# Shaping a minibinder against a DUF4440 domain-containing protein

The target is a DUF4440 domain-containing protein from Paramuricea clavata.

Target sequence: MADVKAELQSRVAKLGECFVDKKPEEIINFYTDDCRVLPPGAPAVQGKEALKAFFGAMMKFVEKVDKVENNVLEIISMDGDLATSMNTDTTYDADGKIVVTNKSLTVWKKVDGLWQIHWTAWNGDKAAPTPA

Starting binder sequence: SPSSDQLKLLKAIIKTLEKVIDEADNDDDDDGDYDDDDKKDLKRILKELKKILKKRENGEDDDDIAFEYAVYGIRYYLQQAFGIN

Structure prediction before any mutation:
């Protein structure tokens, strides 16, 4: 359990660096080939090619990202090559101001000895605007 | 069609962003939702969205699946970073 948590923490830290570097082609290598990603306010993103387009477009506009801090808070379950974790992430701009904070539920699959994101769902900590 | 729906969505995002920027520029107090750096970023983003729209309308982008998910990514970012829906 503790060794797996350390491995997952190392993976999300490296993933965060790829987001700072704005390299969607490297980001997608943290995901399984048949991954499913469930962002708030958008349909499910299925597979690496769709995910590359989703993150790639988002990154064209992101000038404020100086640091992404990812944390594996808890491993909820493990069974063989599957693990489920609760994570948080915080994105900072160059002035150290928080741009966004998210929480996520992530299913990991160990593929060829390496933990990859298989399913993930996240949403922000900031309350959604009240509809008019 | 999905491509047509996404083009319509991109146009709606642009229109919403234009309204948000105009309202932010006309706010007489500086304690609104967006500081000067936010306003600068929103204007830069608007310029980039208009470039994407023009490229798509000119037929310079023919990958419908990539365009569809890119528009969702743009909407997601605006919501998360600026609270824009």
């Amino acid at each position: 359990m503790a060794d797996v948590k350390a491995e997952l923490q190392s993976r999300v830290a490296k993933l965060g660096e790829c987001f700072v570097d704005k390299k969607p082609e490297e980001i997608i290598n943290f995901y399984t080939d048949d991954c499913r990603v469930l962002p708030p306010g958008a349909p499910a993103v299925q597979g690496k090619e769709a995910l590359k387009a989703f993150f790639g477009a988002m990154m064209k506009f992101v000038e404020k990202v100086d640091k992404v801090e990812n944390n594996v808070l808890e491993i909820i379950s493990m069974d063989g090559d599957l693990a489920t974790s609760m994570n948080t992430d915080t994105t900072y701009d160059a002035d150290g101001k928080i741009v966004v904070t998210n929480k996520s539920l992530t299913v990991w699959k160990k593929v060829d000895g390496l933990w990859q994101i298989h399913w993930t769902a996240w949403n922000g900590d900031k309350a959604a605007p009240t509809p008019a | 069609s999905p491509s047509s729906d996404q083009l319509k969505l991109l146009k709606a995002i642009i229109k919403t962003l234009e309204k948000v920027i105009d309202e932010a520029d006309n706010d007489d107090d500086d304690d609104g939702d967006y500081d000067d750096d936010d306003k600068k970023d929103l204007k830069r983003i608007l310029k980039e969205l208009k470039k994407i729209l023009k490229k798509r309308e000119n037929g310079e982008d023919d990958d419908d699946i990539a365009f569809e998910y890119a528009v969702y990514g743009i909407r997601y970012y605006l919501q998360q970073a600026f609270g824009i829906n």

Every structure and binding outcome described here comes from computation, with no experimental measurement behind it.

## The binder's third helix

Round 1 makes the binder swaps Asp41Trp and Tyr69Val. Predicted binding moves downward relative to the parent sequence, the best design so far, which is retained unless a round improves on it. Tyr69 rests against the target's Val45, Ala50 and Phe54, a span that valine may be too short to cover. The variant has no reliable pose, so the effect of tryptophan is unknown.

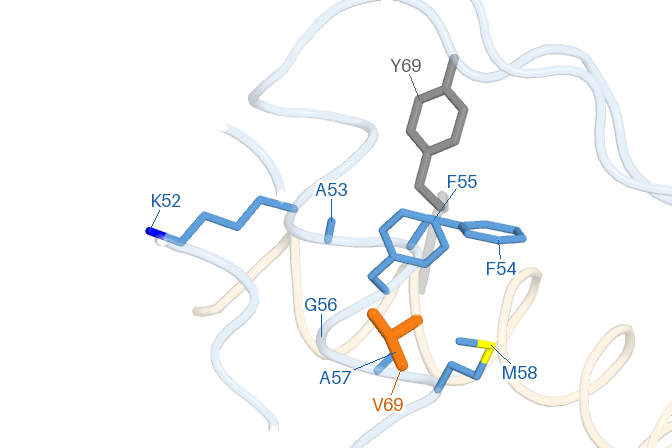
Tyr69Val overlaid on the earlier pose near target Ala53 and Phe54, with the old side chain gray, the new one orange and target residues blue. The close-ups each come from a single predicted structure, whose polar contacts are dashed; some don't hold up in repeat predictions, and the text doesn't count them.

Following Ile52Val, Tyr69Lys, Tyr72Asn and Gln80Arg in round 2, the modelled complex is much less stable. Its geometry is uncertain, but the parent sequence shows what is at stake: Tyr69 and Tyr72 both lean on the target's Phe54. Charged and polar replacements probably suit this nonpolar surface poorly.

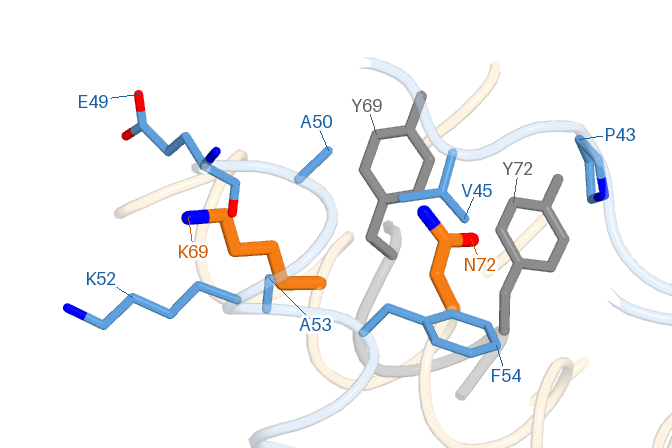
Tyr69Lys and Tyr72Asn overlaid on the earlier pose, with target Pro43, Val45, Ala50 and Phe54.

The round 3 sequence, containing Leu49Gly, Ala66Leu, Ala70Ile and Tyr77Phe, is predicted to bind more loosely, and cannot be placed with confidence. The parent's Leu49 touches target Phe61, while its Tyr77 lies against target Met58, Phe61 and Val62. Glycine removes a side chain and tends to destabilize helices, making it one plausible cause among several.

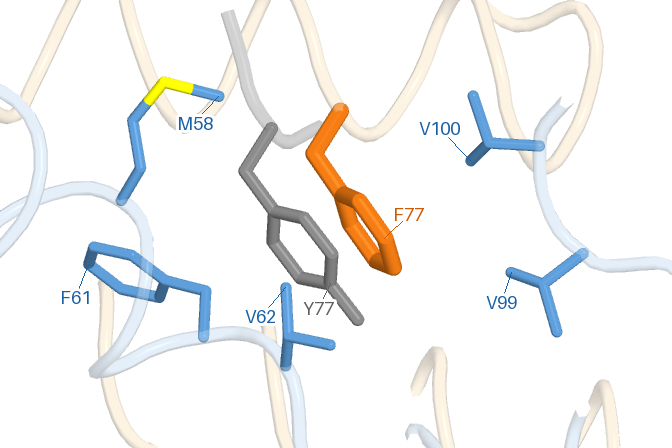
Tyr77Phe beside target Met58, Phe61 and Val62.

Round 4 brings Tyr76Ile and Gly83Trp, and computed binding moves neither up nor down. Isoleucine keeps the tyrosine's contacts with target Pro39, Pro40, Phe54 and Met58, but gives up the packing and hydrogen bond with target Trp122. Gains elsewhere may compensate: Trp83 meets target Lys126, and the binder's Asp38 forms a salt bridge with target Lys97.

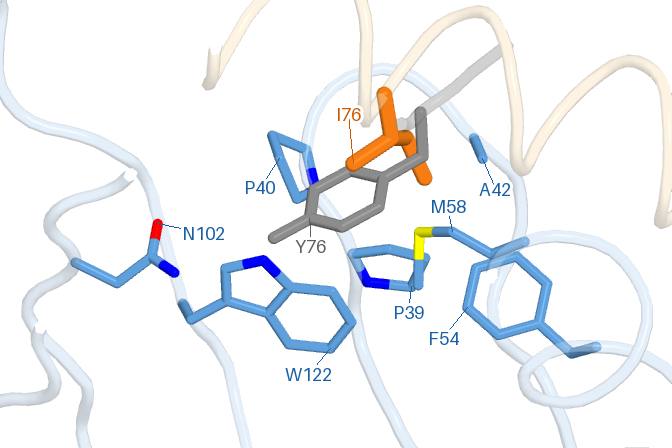
Tyr76Ile among target Pro39, Pro40, Phe54, Met58 and Trp122.

With Ala70Leu, Gln79Phe, Ala81Ile and Gly83Ile in round 5, the predicted complex is far less stable. The original residues at most graze the target, and no dependable pose emerges, so contacts do not explain the loss. Larger hydrophobic side chains at the edge of an interface are no guarantee of better packing.

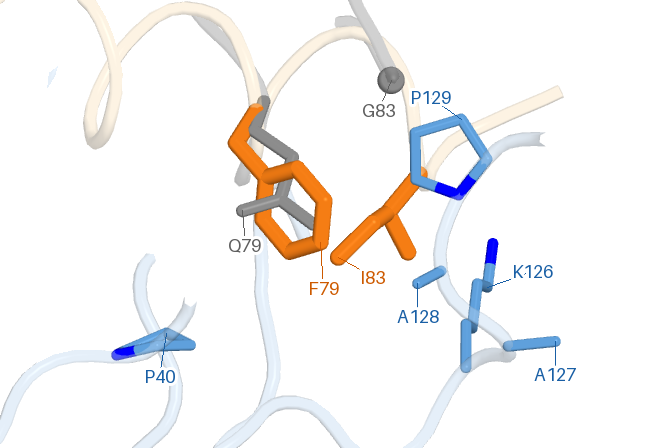
Gln79Phe and Gly83Ile near target Pro40, Ala128 and Pro129.

In round 6, the sequence containing Ala66Ser, Tyr76Phe, Gln79Asn and Ala81Glu is expected to bind about as tightly as its parent. Phe76 preserves the tyrosine's packing but lacks the hydroxyl that bonds to target Trp122, and the other new residues make only glancing contacts. Together with round 4, this suggests that nonpolar bulk matters more at position 76 than the hydrogen bond.

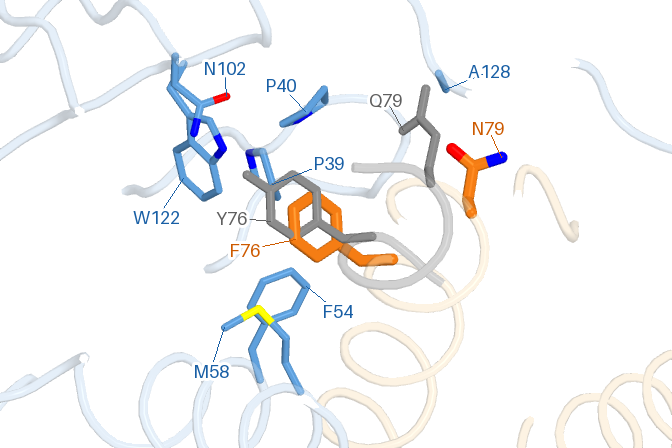
Tyr76Phe and Gln79Asn with target Pro40, Phe54, Trp122 and Ala128.

After Asp35Gly, Ala66Phe, Tyr72Ile and Ala81Val in round 7, modelled binding stays roughly level. Ile72 covers target Pro43 and Phe54 as tyrosine does, so an aromatic ring appears dispensable here. Phe66 settles onto target Ala53, perhaps offsetting the lost salt bridge between Asp35 and target Lys97. The starting design remains the parent sequence.

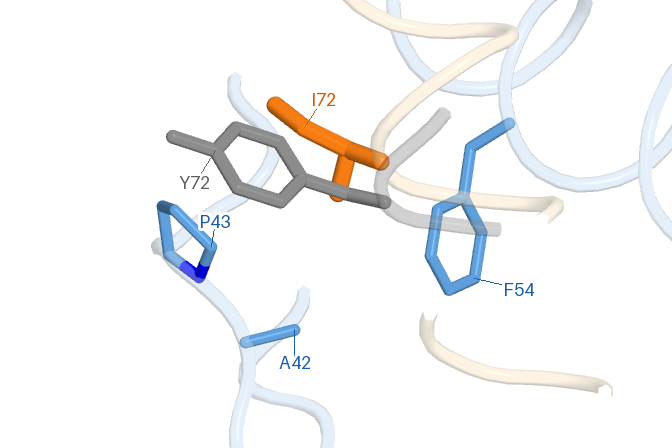
Tyr72Ile against target Ala42, Pro43 and Phe54.

## The second helix and the neighboring tyrosines

Round 8 combines Asp38Ser, Ile45Met, Glu48Met and Phe82His, and the computed complex is less stable. Ile45 and Glu48, on the binder's second helix, both contact target Phe61 in the parent. Methionine could in principle pack against that ring too, and without a trustworthy pose the cause of the decline stays open.

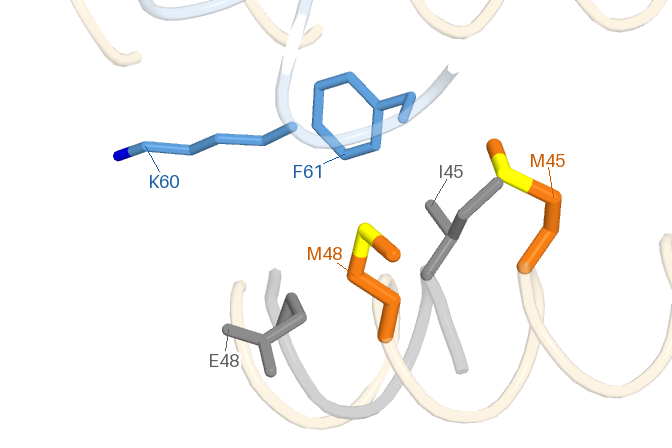
Glu48Met and Ile45Met beside target Lys60 and Phe61.

The sequence containing Arg44Tyr, Tyr69Phe, Arg75Ile and Tyr76Phe, in round 9, is predicted to bind much more loosely, with no clear placement. The parent's Arg44 forms a salt bridge with target Glu63 and a hydrogen bond to the backbone of target Phe61; tyrosine cannot replace its charge. Since Tyr76Phe is tolerated in round 6, suspicion falls mainly on the other swaps.

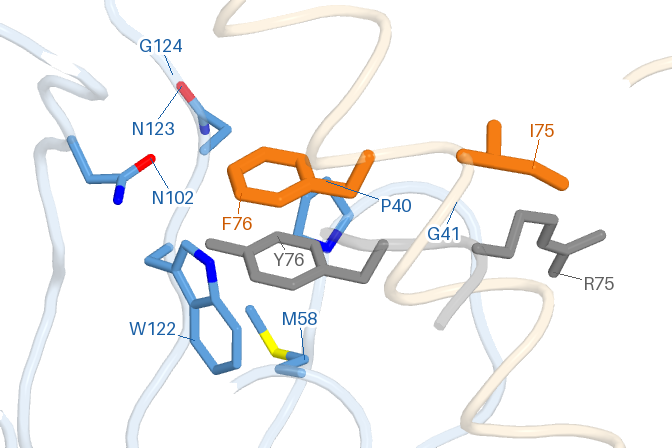
Tyr76Phe and Arg75Ile near target Pro40, Gly41 and Trp122.

Round 10 introduces Glu48Ala, Leu49Ile, Arg75Pro and Gly83Ala. Predicted binding falls, and the pose is unresolved. The first two swaps alter residues touching target Phe61. Arg75 only brushes target Gly41, but it lies within the binder's third helix, where proline would break the backbone hydrogen bonding and could displace the neighboring Tyr76 and Tyr77.

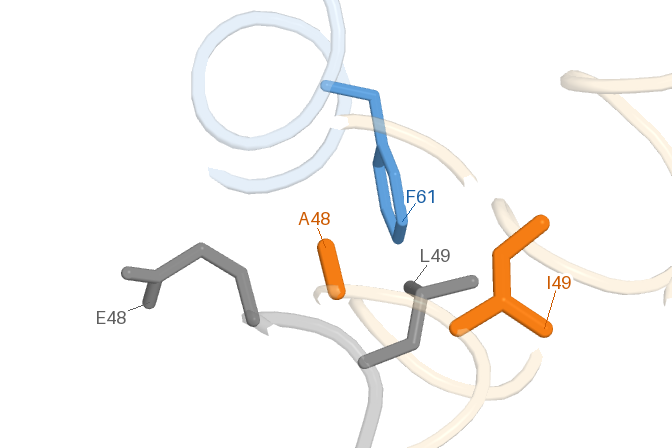
Glu48Ala and Leu49Ile next to target Phe61.

Following Glu48Pro and Tyr69Lys in round 11, the modelled complex loses much of its stability and has no well-defined arrangement. Either swap could be responsible. Proline may kink the second helix where it meets target Phe61, while lysine again brings a charge to the nonpolar patch of target Val45, Ala50 and Phe54.

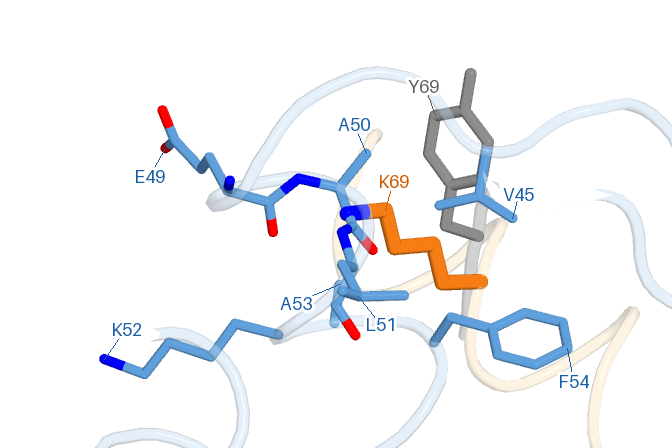
Tyr69Lys superposed on the earlier pose, near target Val45, Ala50 and Phe54.

Round 12's sequence, with Asp35Asn, Ala66Gly, Tyr72Pro and Tyr77Leu, is expected to bind more loosely. Asparagine cannot keep the salt bridge to target Lys97, though round 7 suggests that bridge is expendable. No convincing pose is available, but glycine and proline together may unsettle the helix that presents the binder's tyrosines.

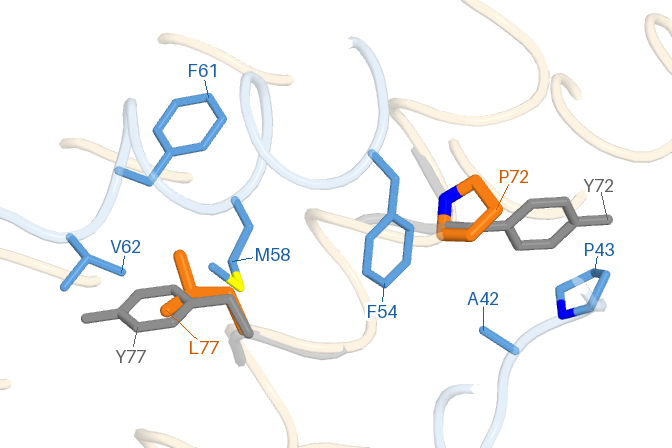
Tyr77Leu and Tyr72Pro with target Pro43, Phe54, Met58 and Phe61.

Round 13 pairs Asp41Met with Ala81Glu, and predicted binding moves sharply upward. Both swaps enter the parent sequence. Asp41 sits close to the like charge of target Glu63; methionine removes that repulsion and packs against target Phe61. Glu81 only skims target Pro129 and also appears in the neutral round 6, so Met41 is the likelier contributor, although it is never tested alone.

The surrounding contacts shift as well. The binder's Glu48 gains a salt bridge to target Lys60 and its Asp33 reaches target Ala132, while its Leu49 and Ile52 come away from target Phe61.

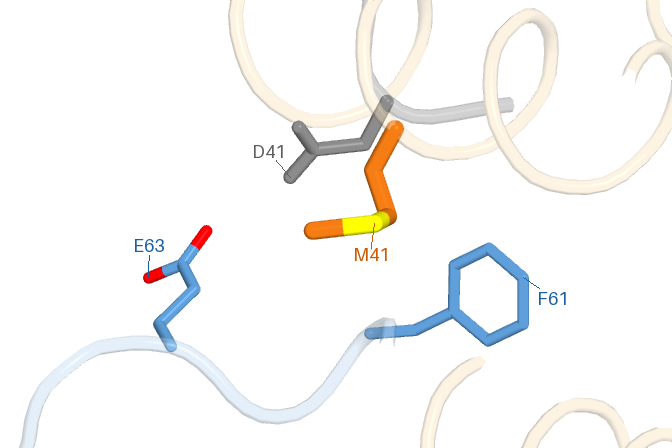
Asp41Met by target Phe61 and Glu63, with the old binder laid onto the new pose.

## The target's helical face and its edges

With Ile65Leu and Tyr72Trp in round 14, the computed complex is far less stable than that of the new parent sequence. Ile65 lies on target Glu49 and Ala50, and Tyr72 on target Pro43 and Phe54. Tryptophan may be too large for a site that accepts tyrosine or isoleucine, but the variant's pose is too uncertain to confirm this or to clear leucine.

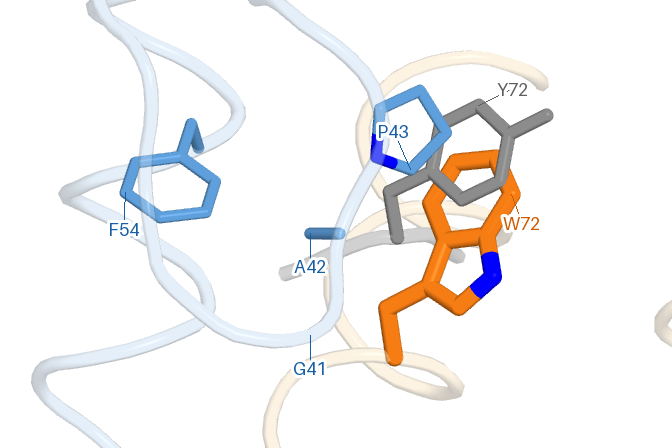
Tyr72Trp near target Gly41, Ala42, Pro43 and Phe54.

The sequence containing Ile45Lys and Tyr69Val, in round 15, is predicted to bind far more loosely and finds no settled position. In this parent, Tyr69 adds a hydrogen bond with the backbone of target Ala44 to its packing, which valine's side chain cannot supply. Lysine, meanwhile, puts a charge where isoleucine covers the ring of target Phe61.

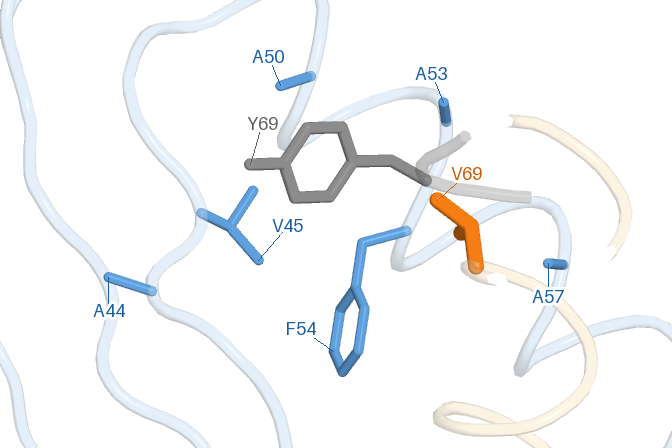
Tyr69Val with target Ala44, Val45, Ala50 and Phe54.

Round 16 makes Thr16Lys, Asp37Lys, Ala66Lys and Ala70Thr, and modelled binding rises. All four are carried into the parent sequence. Lys37 forms a salt bridge with target Glu63, where aspartate has no steady contact, and Thr70 packs on target Ala57, which alanine only grazes. Lys66 merely brushes target Ala53, and Lys16 has no lasting contact. The bridge and the closer packing are plausible sources of the gain, but their shares cannot be separated.

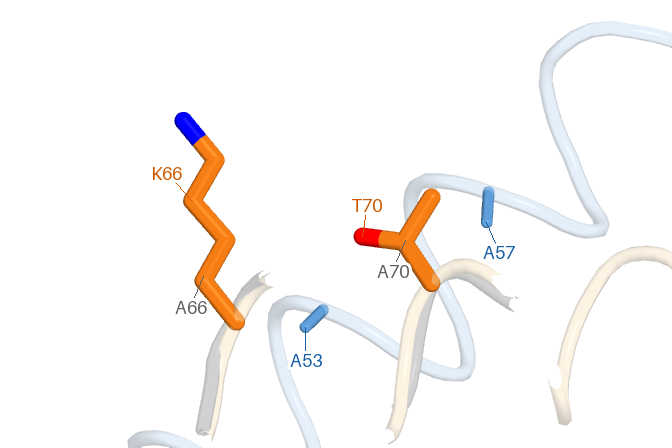
Ala70Thr and Ala66Lys facing target Ala53 and Ala57.

Following Thr70Ile and Ile74Arg in round 17, the predicted complex is much less stable, with no credible pose. Ile74 covers target Ala57 and Phe61, an unpromising place for a charged side chain. Position 70 may also have little room, since isoleucine or leucine there accompanies the losses in rounds 3 and 5 as well.

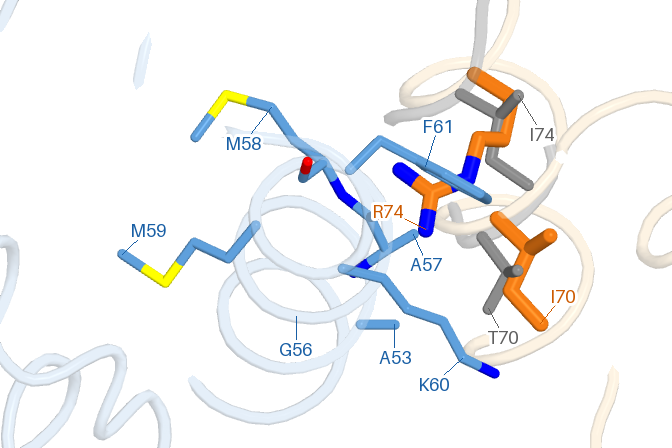
Ile74Arg and Thr70Ile overlaid on the earlier pose, near target Ala53, Ala57 and Phe61.

In round 18, the sequence containing Tyr69Ala and Tyr77Leu is expected to bind more loosely. Ala69 still touches target Ala50 and Phe54, but loses target Val45 and the bond to the target's Ala44 backbone. Leu77 keeps target Met58 and Phe61, but loses target Val62 and a bond to the target's Phe61 backbone. New contacts elsewhere apparently do not make up for the tyrosines' reach and hydrogen bonding.

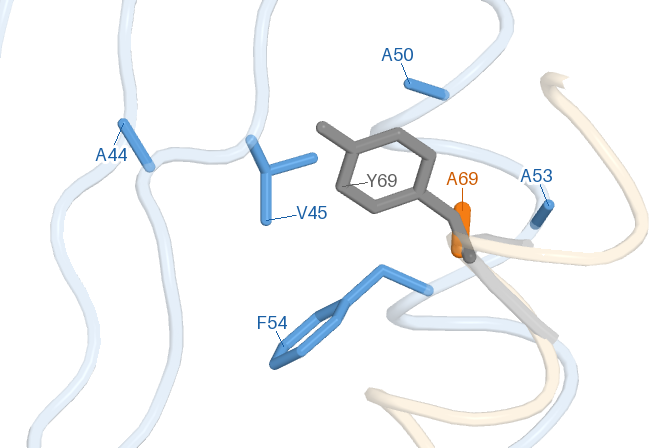
Tyr69Ala beside target Ala44, Val45, Ala50, Ala53 and Phe54.

After Glu48Gln and Ile65Glu in round 19, computed binding drops steeply. Gln48 stays against target Phe61 but loses both the packing and the salt bridge with target Lys60. Glu65 keeps target Ala50 but no longer packs on target Glu49, whose negative charge may repel it. Both swaps plausibly worsen the match of charges.

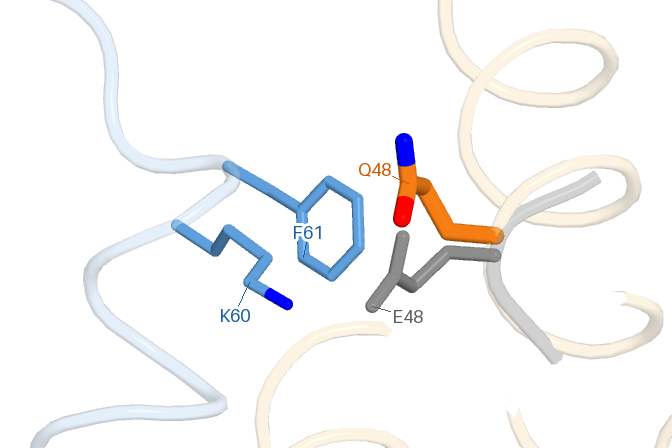
Glu48Gln next to target Lys60 and Phe61.

## What the target wants from a binder

The best design comes from round 16 and carries Thr16Lys, Asp37Lys, Asp41Met, Ala66Lys, Ala70Thr and Ala81Glu. It has a confidently modelled interface and is predicted to bind far better than the starting design.

Final binder sequence: SPSSDQLKLLKAIIKKLEKVIDEADNDDDDDGDYDDKDKKMLKRILKELKKILKKRENGEDDDDIKFEYTVYGIRYYLQQEFGIN

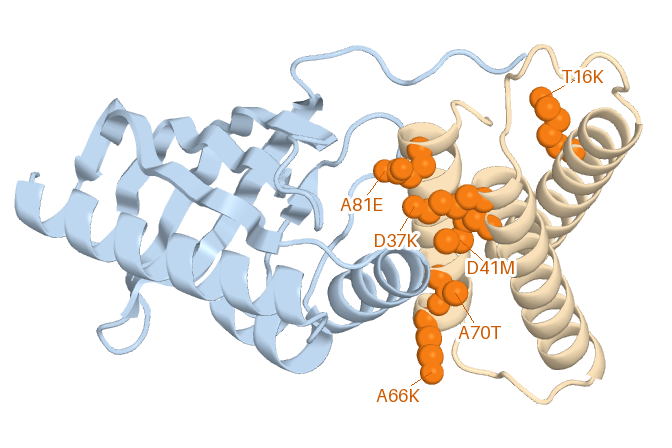
The whole final complex, with the target pale blue, the binder pale orange and side chains that differ from the start as orange spheres.

The predictions favor a binder whose third helix covers the nonpolar surface around the target's Phe54, Met58 and Phe61. Tyrosine is preferred at binder positions 69 and 77, where it combines broad packing with hydrogen bonds to the target's backbone. Positions 72 and 76 appear to need hydrophobic bulk, with isoleucine tolerated at either and phenylalanine at 76. Isoleucine suits positions 65 and 74, and the small threonine suits position 70, opposite target Ala57.

On the second helix, the predictions favor nonpolar Met41 and Ile45 against target Phe61, flanked by complementary charges: Lys37 for target Glu63 and Glu48 for target Lys60.

They disfavor acidic residues close to target Glu63 or packed against target Glu49, charges at binder positions 45, 69 and 74, large side chains at 70, tryptophan at 72, and proline or glycine within the contacting helices. Because every round combines swaps, these preferences are inferences from patterns, and none rests on a single swap tested alone.